Researcher: A tryptophan on a loop, just ahead of a Cys-Gly-Cys stretch, marks this site on a CopG family transcriptional regulator from Alphaproteobacteria.

The target sequence is: MSRRPFAFALAGGFLALSSVAWAAEDNTITVYKSPWCGCCELWTEAVEAAGYKVAVHDMEDLSSIKAQAGIPDDMQACHTAVTGGDRKYIIEGHVPLEAVEKMLSERPDIRGIAVPGMPQGSLGMGDDPTAQYTVYTLGQNPADPPVPYLETGQ

The starting minibinder, of 94 residues, is: GAEKFARFLGLDLEQFLYYNYQFLAAETREETEEYALIMNMILHERISTDPDLKARFSEPIRRSYRAIKRVLRETGDAAEVIRVFERFYEEVLQ

Structure prediction before any mutation:
Amino acid sequence: MSRRPFAFALAGGFLALSSVAWAAEDNTITVYKSPWCGCCELWTEAVEAAGYKVAVHDMEDLSSIKAQAGIPDDMQACHTAVTGGDRKYIIEGHVPLEAVEKMLSERPDIRGIAVPGMPQGSLGMGDDPTAQYTVYTLGQNPADPPVPYLETGQ
Amino acid sequence: GAEKFARFLGLDLEQFLYYNYQFLAAETREETEEYALIMNMILHERISTDPDLKARFSEPIRRSYRAIKRVLRETGDAAEVIRVFERFYEEVLQ
């Protein structure tokens, strides 16, 4: 006469799996851009090609989104993106994939990272591996100045 | 030429000439698409940040963008894309 084993042993396994799952899983990136921004489209396509699940929201005016994200005036660029999951990060502008993957791997205590403007050779602007520009952090305190996070073209 | 147009709009001359050269030197459909979209965005950003240019050229630059996207989707023909930019430049310089 077999008795059904209790699900309690499986419950312990479910808890362990749940913890690992949420820590590792979310590769979604939401992109806010103008419908007329060709370089934003190129950036978005490169991110999607790298394996991220991308959701795009076209908006004529991004000023409200950038204000809500707390992006300083001197850090603003053509598009604003946000990573999915429990810990969300802002990605402002033509940030290279190396910097995105570094941030998501290290999970620093920041709001996000930014490349201000449209630097020549950045991702979506020709993607030249020799191009030299700076990726900056956006600190948790908006009053803190942006700090260099990664220097490209080394 | 491209320099006269860039000075008229107040574009960053060095940036615009660099991307215009990359576009004209493109050897593949992918390069043509990439540099055409970048050039159009440089123009669009300049127009959008100046109220007088915006009032005059917002619809022309959007029309140019739609035409570029159509050519890239249907044929990818670089000569057709060049003609789209030339028509836009002529409209601006009138």

Modeller: All the structures and binding effects here are computed, and would need experiments to confirm them.

Researcher: What does Y19L+R62Y do to the starting binder?

Modeller: It is expected to reduce affinity greatly. In helix 2, the binder's Tyr19 lies against target Gln120 and Met125 and hydrogen-bonds to the backbone of Gly121 and Met125. In helix 4, its Arg62 rests on target Trp36 and forms a salt bridge with Glu60. Leucine lacks the hydroxyl and tyrosine the charge, but the variant has no reliable placement, and the two effects cannot be separated.

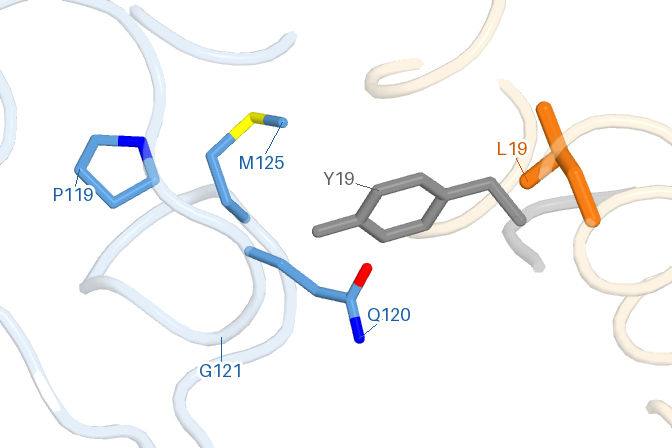
Y19L, overlaid on the earlier pose, with the old side chain gray, the new one orange and target Pro119, Gln120, Gly121 and Met125 blue. Throughout, dashed lines are the polar contacts of just the one model drawn; a bond that most other predictions lack is treated as absent in the text.

Researcher: What about I82E, in helix 5?

Modeller: The modelled interaction gets much stronger, and this becomes the best design so far. Neither residue makes a lasting contact with the target, so the contacts don't explain the gain.

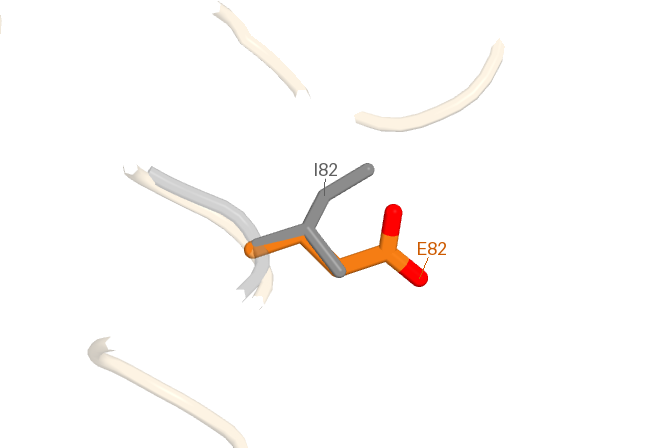
I82E, with no target residue near enough to draw.

Researcher: With that kept, how does L37N fare?

Modeller: The predicted effect is strongly negative. The binder's Leu37, in helix 3, sits against target Gly38 and Leu42. Asparagine reaches both, but its polar amide probably suits this nonpolar patch poorly. Target Leu42 also loses binder Ile38 and meets binder Glu34 instead.

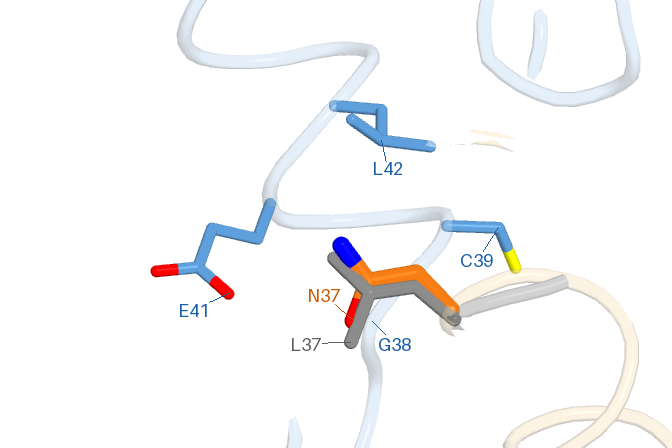
L37N beside target Gly38, Cys39, Glu41 and Leu42.

Researcher: And Y18N+I38S?

Modeller: That variant is far less likely to bind, by the model. Beforehand, binder Tyr18 leans on target Gln120, and binder Ile38 on target Leu42 and Met125. Smaller polar residues plausibly give up that packing, though no dependable complex emerges and neither change can be blamed alone.

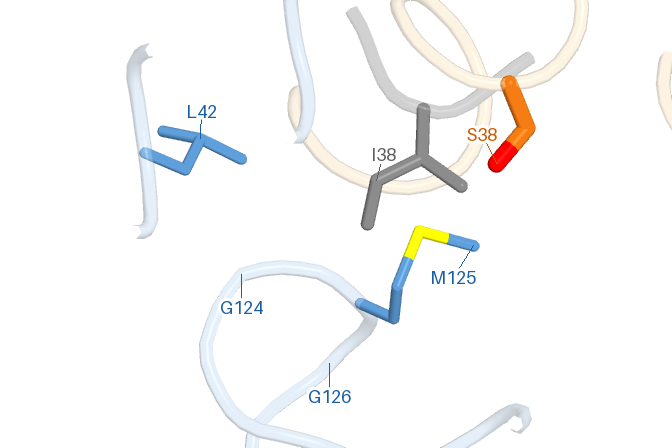
I38S with target Leu42, Gly124, Met125 and Gly126.

Researcher: What does Y18T do?

Modeller: It is predicted to be strongly deleterious. The tyrosine extends from helix 2 onto target Gln120, which threonine only grazes. A short, branched side chain seems unable to replace the ring's surface in this design.

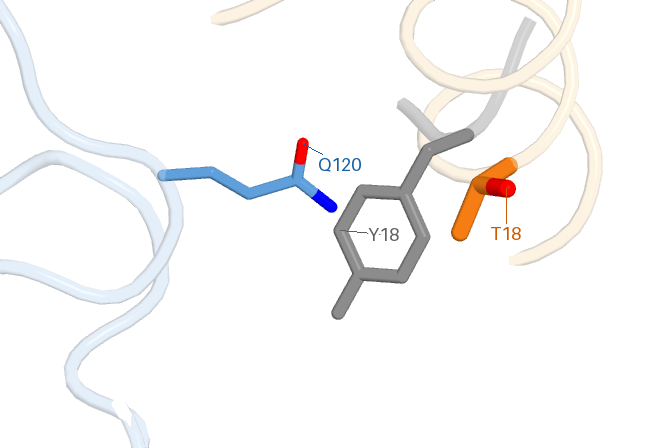
Y18T next to target Gln120.

Researcher: How does R62Y do by itself?

Modeller: The modelled interaction gets much weaker. Tyrosine still meets target Trp36, but the salt bridge to target Glu60 is gone. Binder Glu45 also leaves target Met118, and binder Tyr65 loses its hydrogen bond to target Glu41. Touching the tryptophan is apparently only part of the arginine's job.

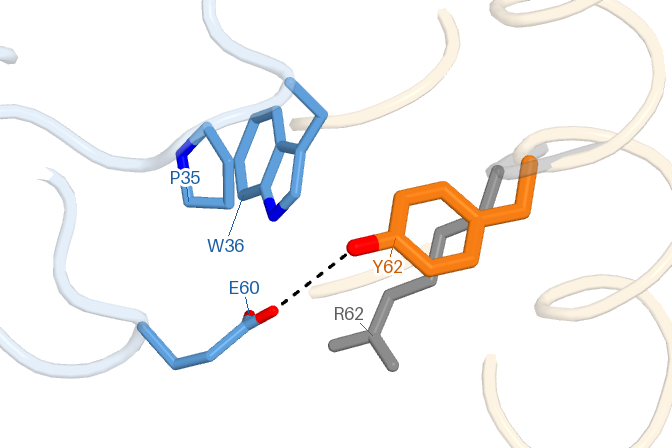
R62Y with target Pro35, Trp36 and Glu60.

Researcher: What comes of F5I+E45D?

Modeller: The pair is expected to enhance affinity, and both changes join I82E in the best design so far. Binder position 5, in helix 1, has no persistent target contact before or after. In helix 3, Asp45 touches target Met118 as the longer glutamate does. The contacts show neither why the pair helps nor which change is responsible.

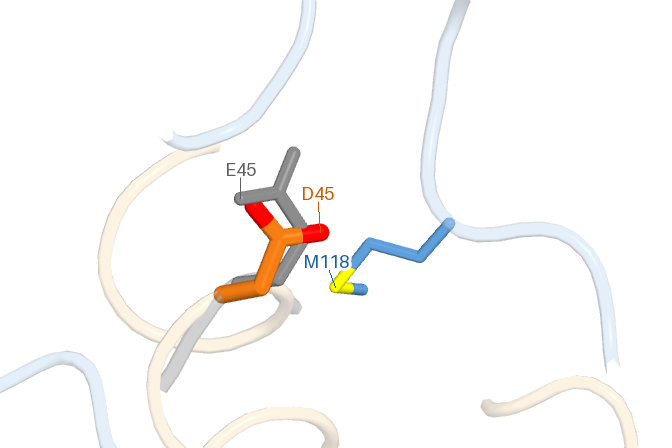
E45D beside target Met118.

Researcher: And R66F, in helix 4?

Modeller: It is expected to reduce affinity sharply. Binder Arg66 only brushes target Trp36, whereas phenylalanine settles against it, so the contacts don't account for the loss. Replacing a charge with a partly exposed hydrophobic ring may carry its own cost.

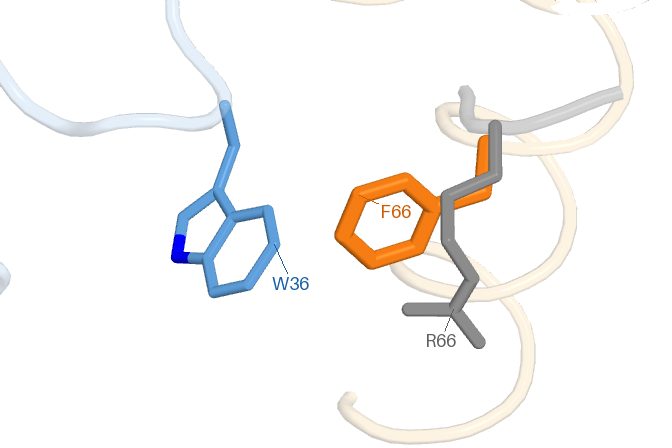
R66F next to target Trp36.

Researcher: What happens with E34I?

Modeller: By the model, binding becomes far less likely. Binder Glu34, in helix 3, just skims target Leu42 and Gly126, and the isoleucine variant cannot be placed with confidence. Such light contacts explain little, though this edge position may prefer a polar residue.

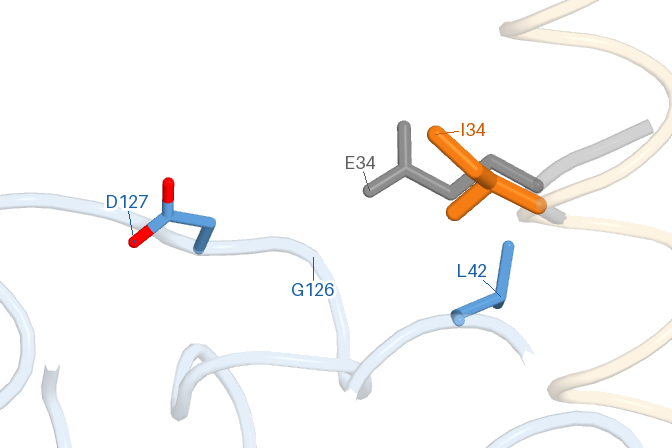
E34I, overlaid on the earlier pose, with target Leu42, Gly126 and Asp127.

Researcher: How about R62M?

Modeller: The predicted effect is negative. Methionine stays against target Trp36 but cannot pair with target Glu60, and binder Ile38 loses touch with target Gly124. Since tyrosine also keeps the packing and loses the salt bridge, the positive charge probably matters.

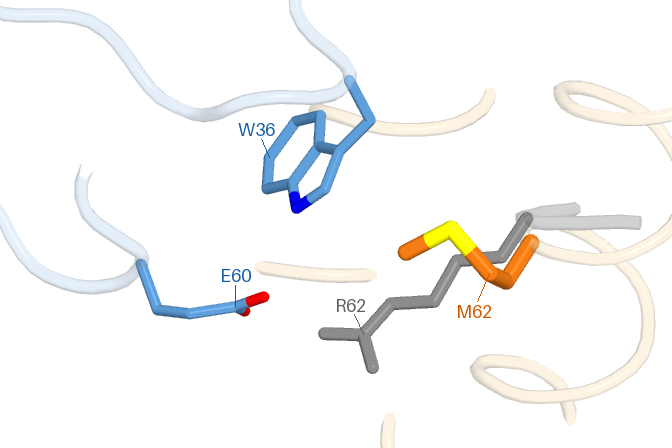
R62M with target Trp36 and Glu60.

Researcher: What does the round with Y19A give?

Modeller: A much weaker modelled interaction. Alanine gives up the ring's packing on target Gln120 and Met125, along with the hydrogen bonds to that loop's backbone. Binder Ile38 also comes away from target Leu42 and Gly124. Binder Gln15 gains a hydrogen bond to the backbone of target Met118, apparently too little to compensate.

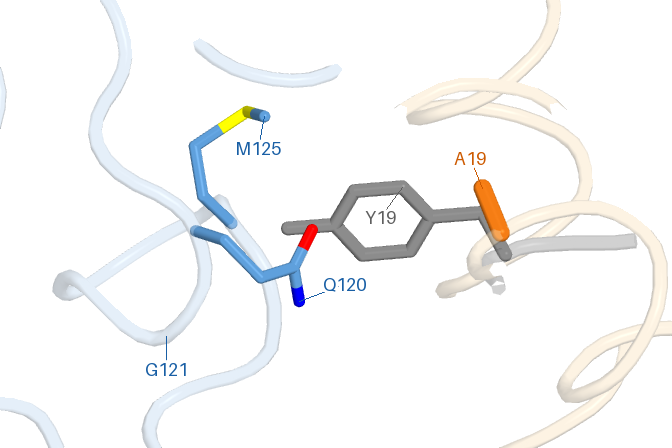
Y19A with target Gln120, Gly121 and Met125.

Researcher: And I38R?

Modeller: It is predicted to be highly deleterious. Binder Ile38 nestles among target Leu42, Gly124 and Met125, and with arginine there is no convincing bound arrangement. A long, charged side chain probably fits badly in this largely nonpolar space.

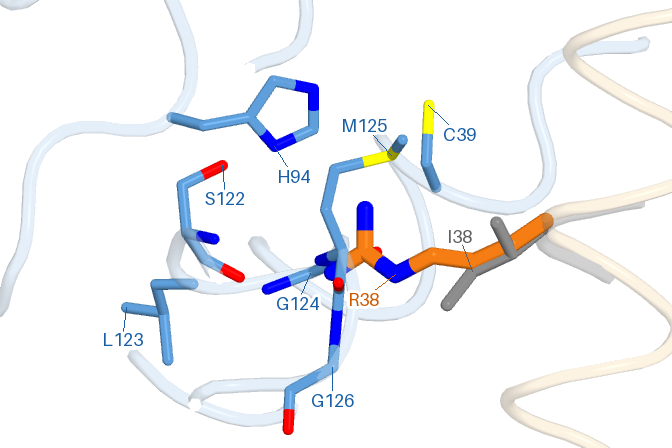
I38R, overlaid on the earlier pose, with target residues including Cys39, His94, Gly124 and Met125.

Researcher: What about Y19L+R66V?

Modeller: A large drop in affinity is expected. The variant finds no trustworthy position on the target. Leucine cannot make binder Tyr19's hydrogen bonds to target Gly121 and Met125, which fits the alanine result. Valine, a poor helix former replacing the arginine near target Trp36, may contribute too.

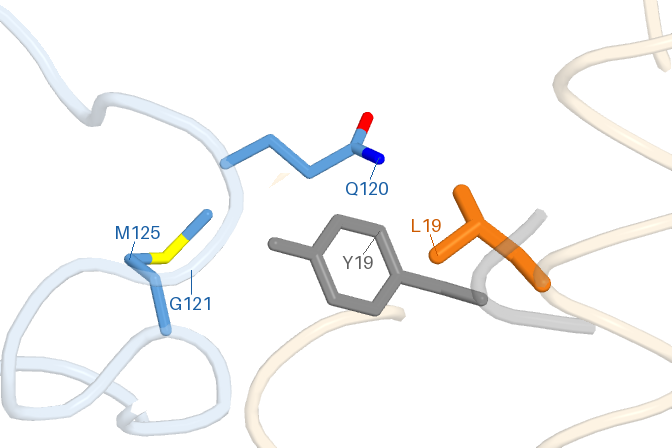
Y19L, overlaid on the earlier pose, with target Gln120, Gly121 and Met125.

Researcher: How does Y65I fare?

Modeller: It makes binding less likely, by the model. From helix 4, binder Tyr65 both touches target Trp36 and hydrogen-bonds to target Glu41. Isoleucine keeps only the tryptophan contact. Binder Met41 picks up target Cys78 and Met118, but that seems not to repay the missing hydroxyl.

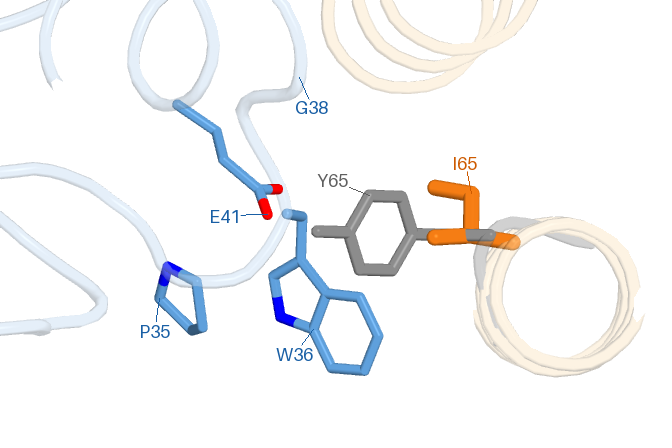
Y65I with target Pro35, Trp36, Gly38 and Glu41.

Researcher: And M41G, in helix 3?

Modeller: It is predicted to be beneficial, and is carried into the best design so far. Binder Met41 lies on target Cys37 and Cys39, while glycine only lightly meets target Gly38, Cys39 and Met118. New hydrogen bonds form to the target's backbone, however: from the backbone of binder Leu37 to Cys39, from binder Asn40 to Trp36, and from binder Gln15 to Met118. Binder Glu33 also no longer sits near the like charges of target Glu41 and Glu45, though binder Ile38 loses target Gly124. Glycine usually destabilizes a helix, but here removing the side chain may let the backbones draw closer.

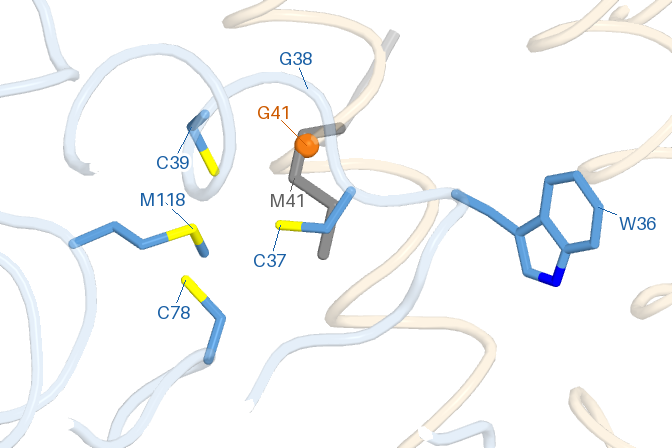
M41G with target Trp36, Cys37, Gly38, Cys39, Cys78 and Met118.

Researcher: What does L37M do on that background?

Modeller: It is predicted to be neutral, so leucine stays. Methionine preserves the packing on target Gly38 and Leu42 and the backbone hydrogen bond to Cys39, and also reaches target Glu41. Set beside the asparagine result, this suggests that hydrophobic character matters more than exact shape.

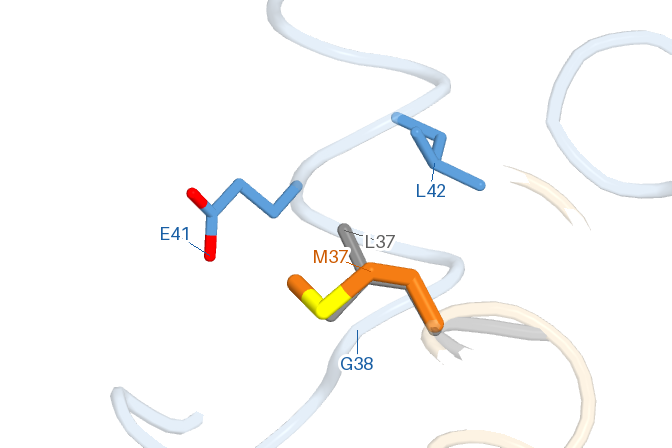
L37M beside target Gly38, Glu41 and Leu42.

Researcher: And Q15D+Y18N, both in helix 2?

Modeller: Expected affinity hardly moves, and the pair is not kept. Binder position 15 trades its hydrogen bond to the backbone of target Met118 for packing on target Gln120, which binder Asn18 scarcely reaches. Asp15 may offset the missing ring, which would explain the contrast with Y18T, but the replacement and the background differ too.

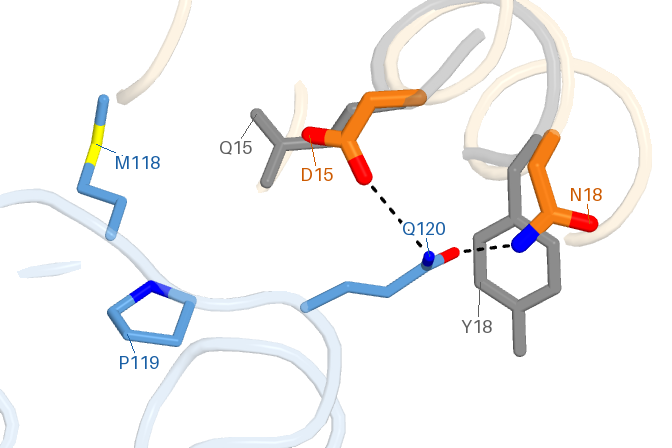
Q15D+Y18N with target Met118, Pro119 and Gln120.

Researcher: What about I42L?

Modeller: The modelled interaction is about as strong as before, and isoleucine remains. Either isomer reaches from helix 3 to target Met118 and Met125, whose flexible side chains can probably accommodate both shapes.

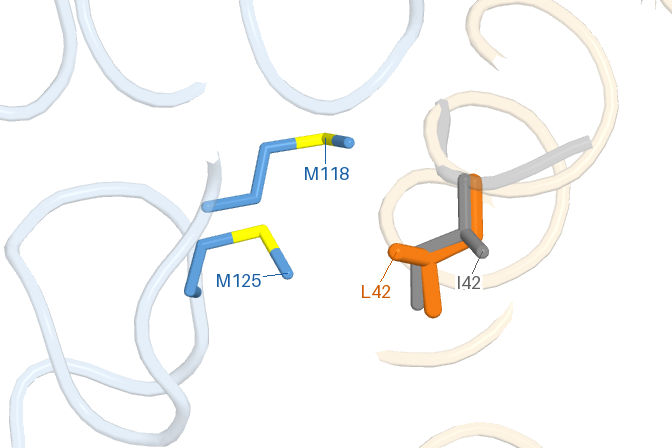
I42L with target Met118 and Met125.

Researcher: Which design comes out best overall?

Modeller: The one carrying F5I+M41G+E45D+I82E. It is predicted to bind far better than the start, with a confidently modelled interface.

Its sequence is: GAEKIARFLGLDLEQFLYYNYQFLAAETREETEEYALIMNGILHDRISTDPDLKARFSEPIRRSYRAIKRVLRETGDAAEVERVFERFYEEVLQ

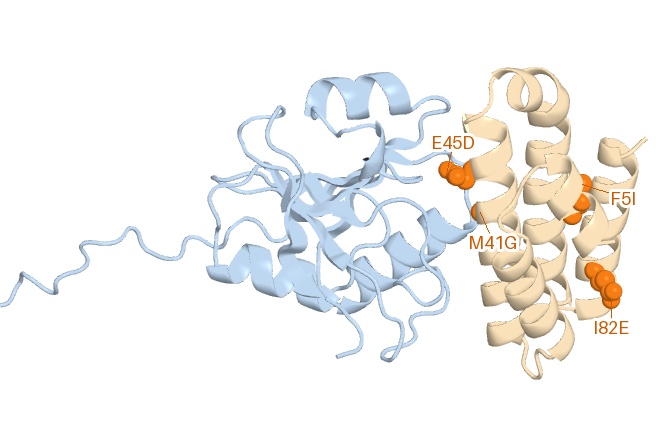
The whole final complex, with the target pale blue, the binder pale orange and the side chains that differ from the start as orange spheres.

Researcher: So what does this target want from a binder?

Modeller: Around target Trp36, the predictions favor side chains that combine packing with a polar partner: binder Arg62 pairs with target Glu60, and binder Tyr65 hydrogen-bonds to target Glu41. Binder His44 also lies on the tryptophan, and binder Lys69 forms a salt bridge with target Glu41, though neither is varied.

On the target loop from Met118 to Met125, they favor tyrosine at binder position 19, for its ring and its hydrogen bonds to the backbone. Binder Tyr18 is worth keeping, although asparagine is tolerated alongside Asp15. Along helix 3, they favor hydrophobic residues facing target Leu42 and the methionines: leucine or methionine at 37, isoleucine at 38, and isoleucine or leucine at 42. Glycine at binder position 41 appears to make room for hydrogen bonds to the target's backbone. The binder's Glu82, and Ile5 together with Asp45, are favored for reasons the contacts don't reveal.

In the binder, the predictions argue against polar or charged residues at 37 and 38, smaller nonpolar ones at 19 and 65, and an uncharged one at 62. They also warn against isoleucine at 34 and phenylalanine at 66, where a hydrophobic residue replaces a charged one at the rim of the interface.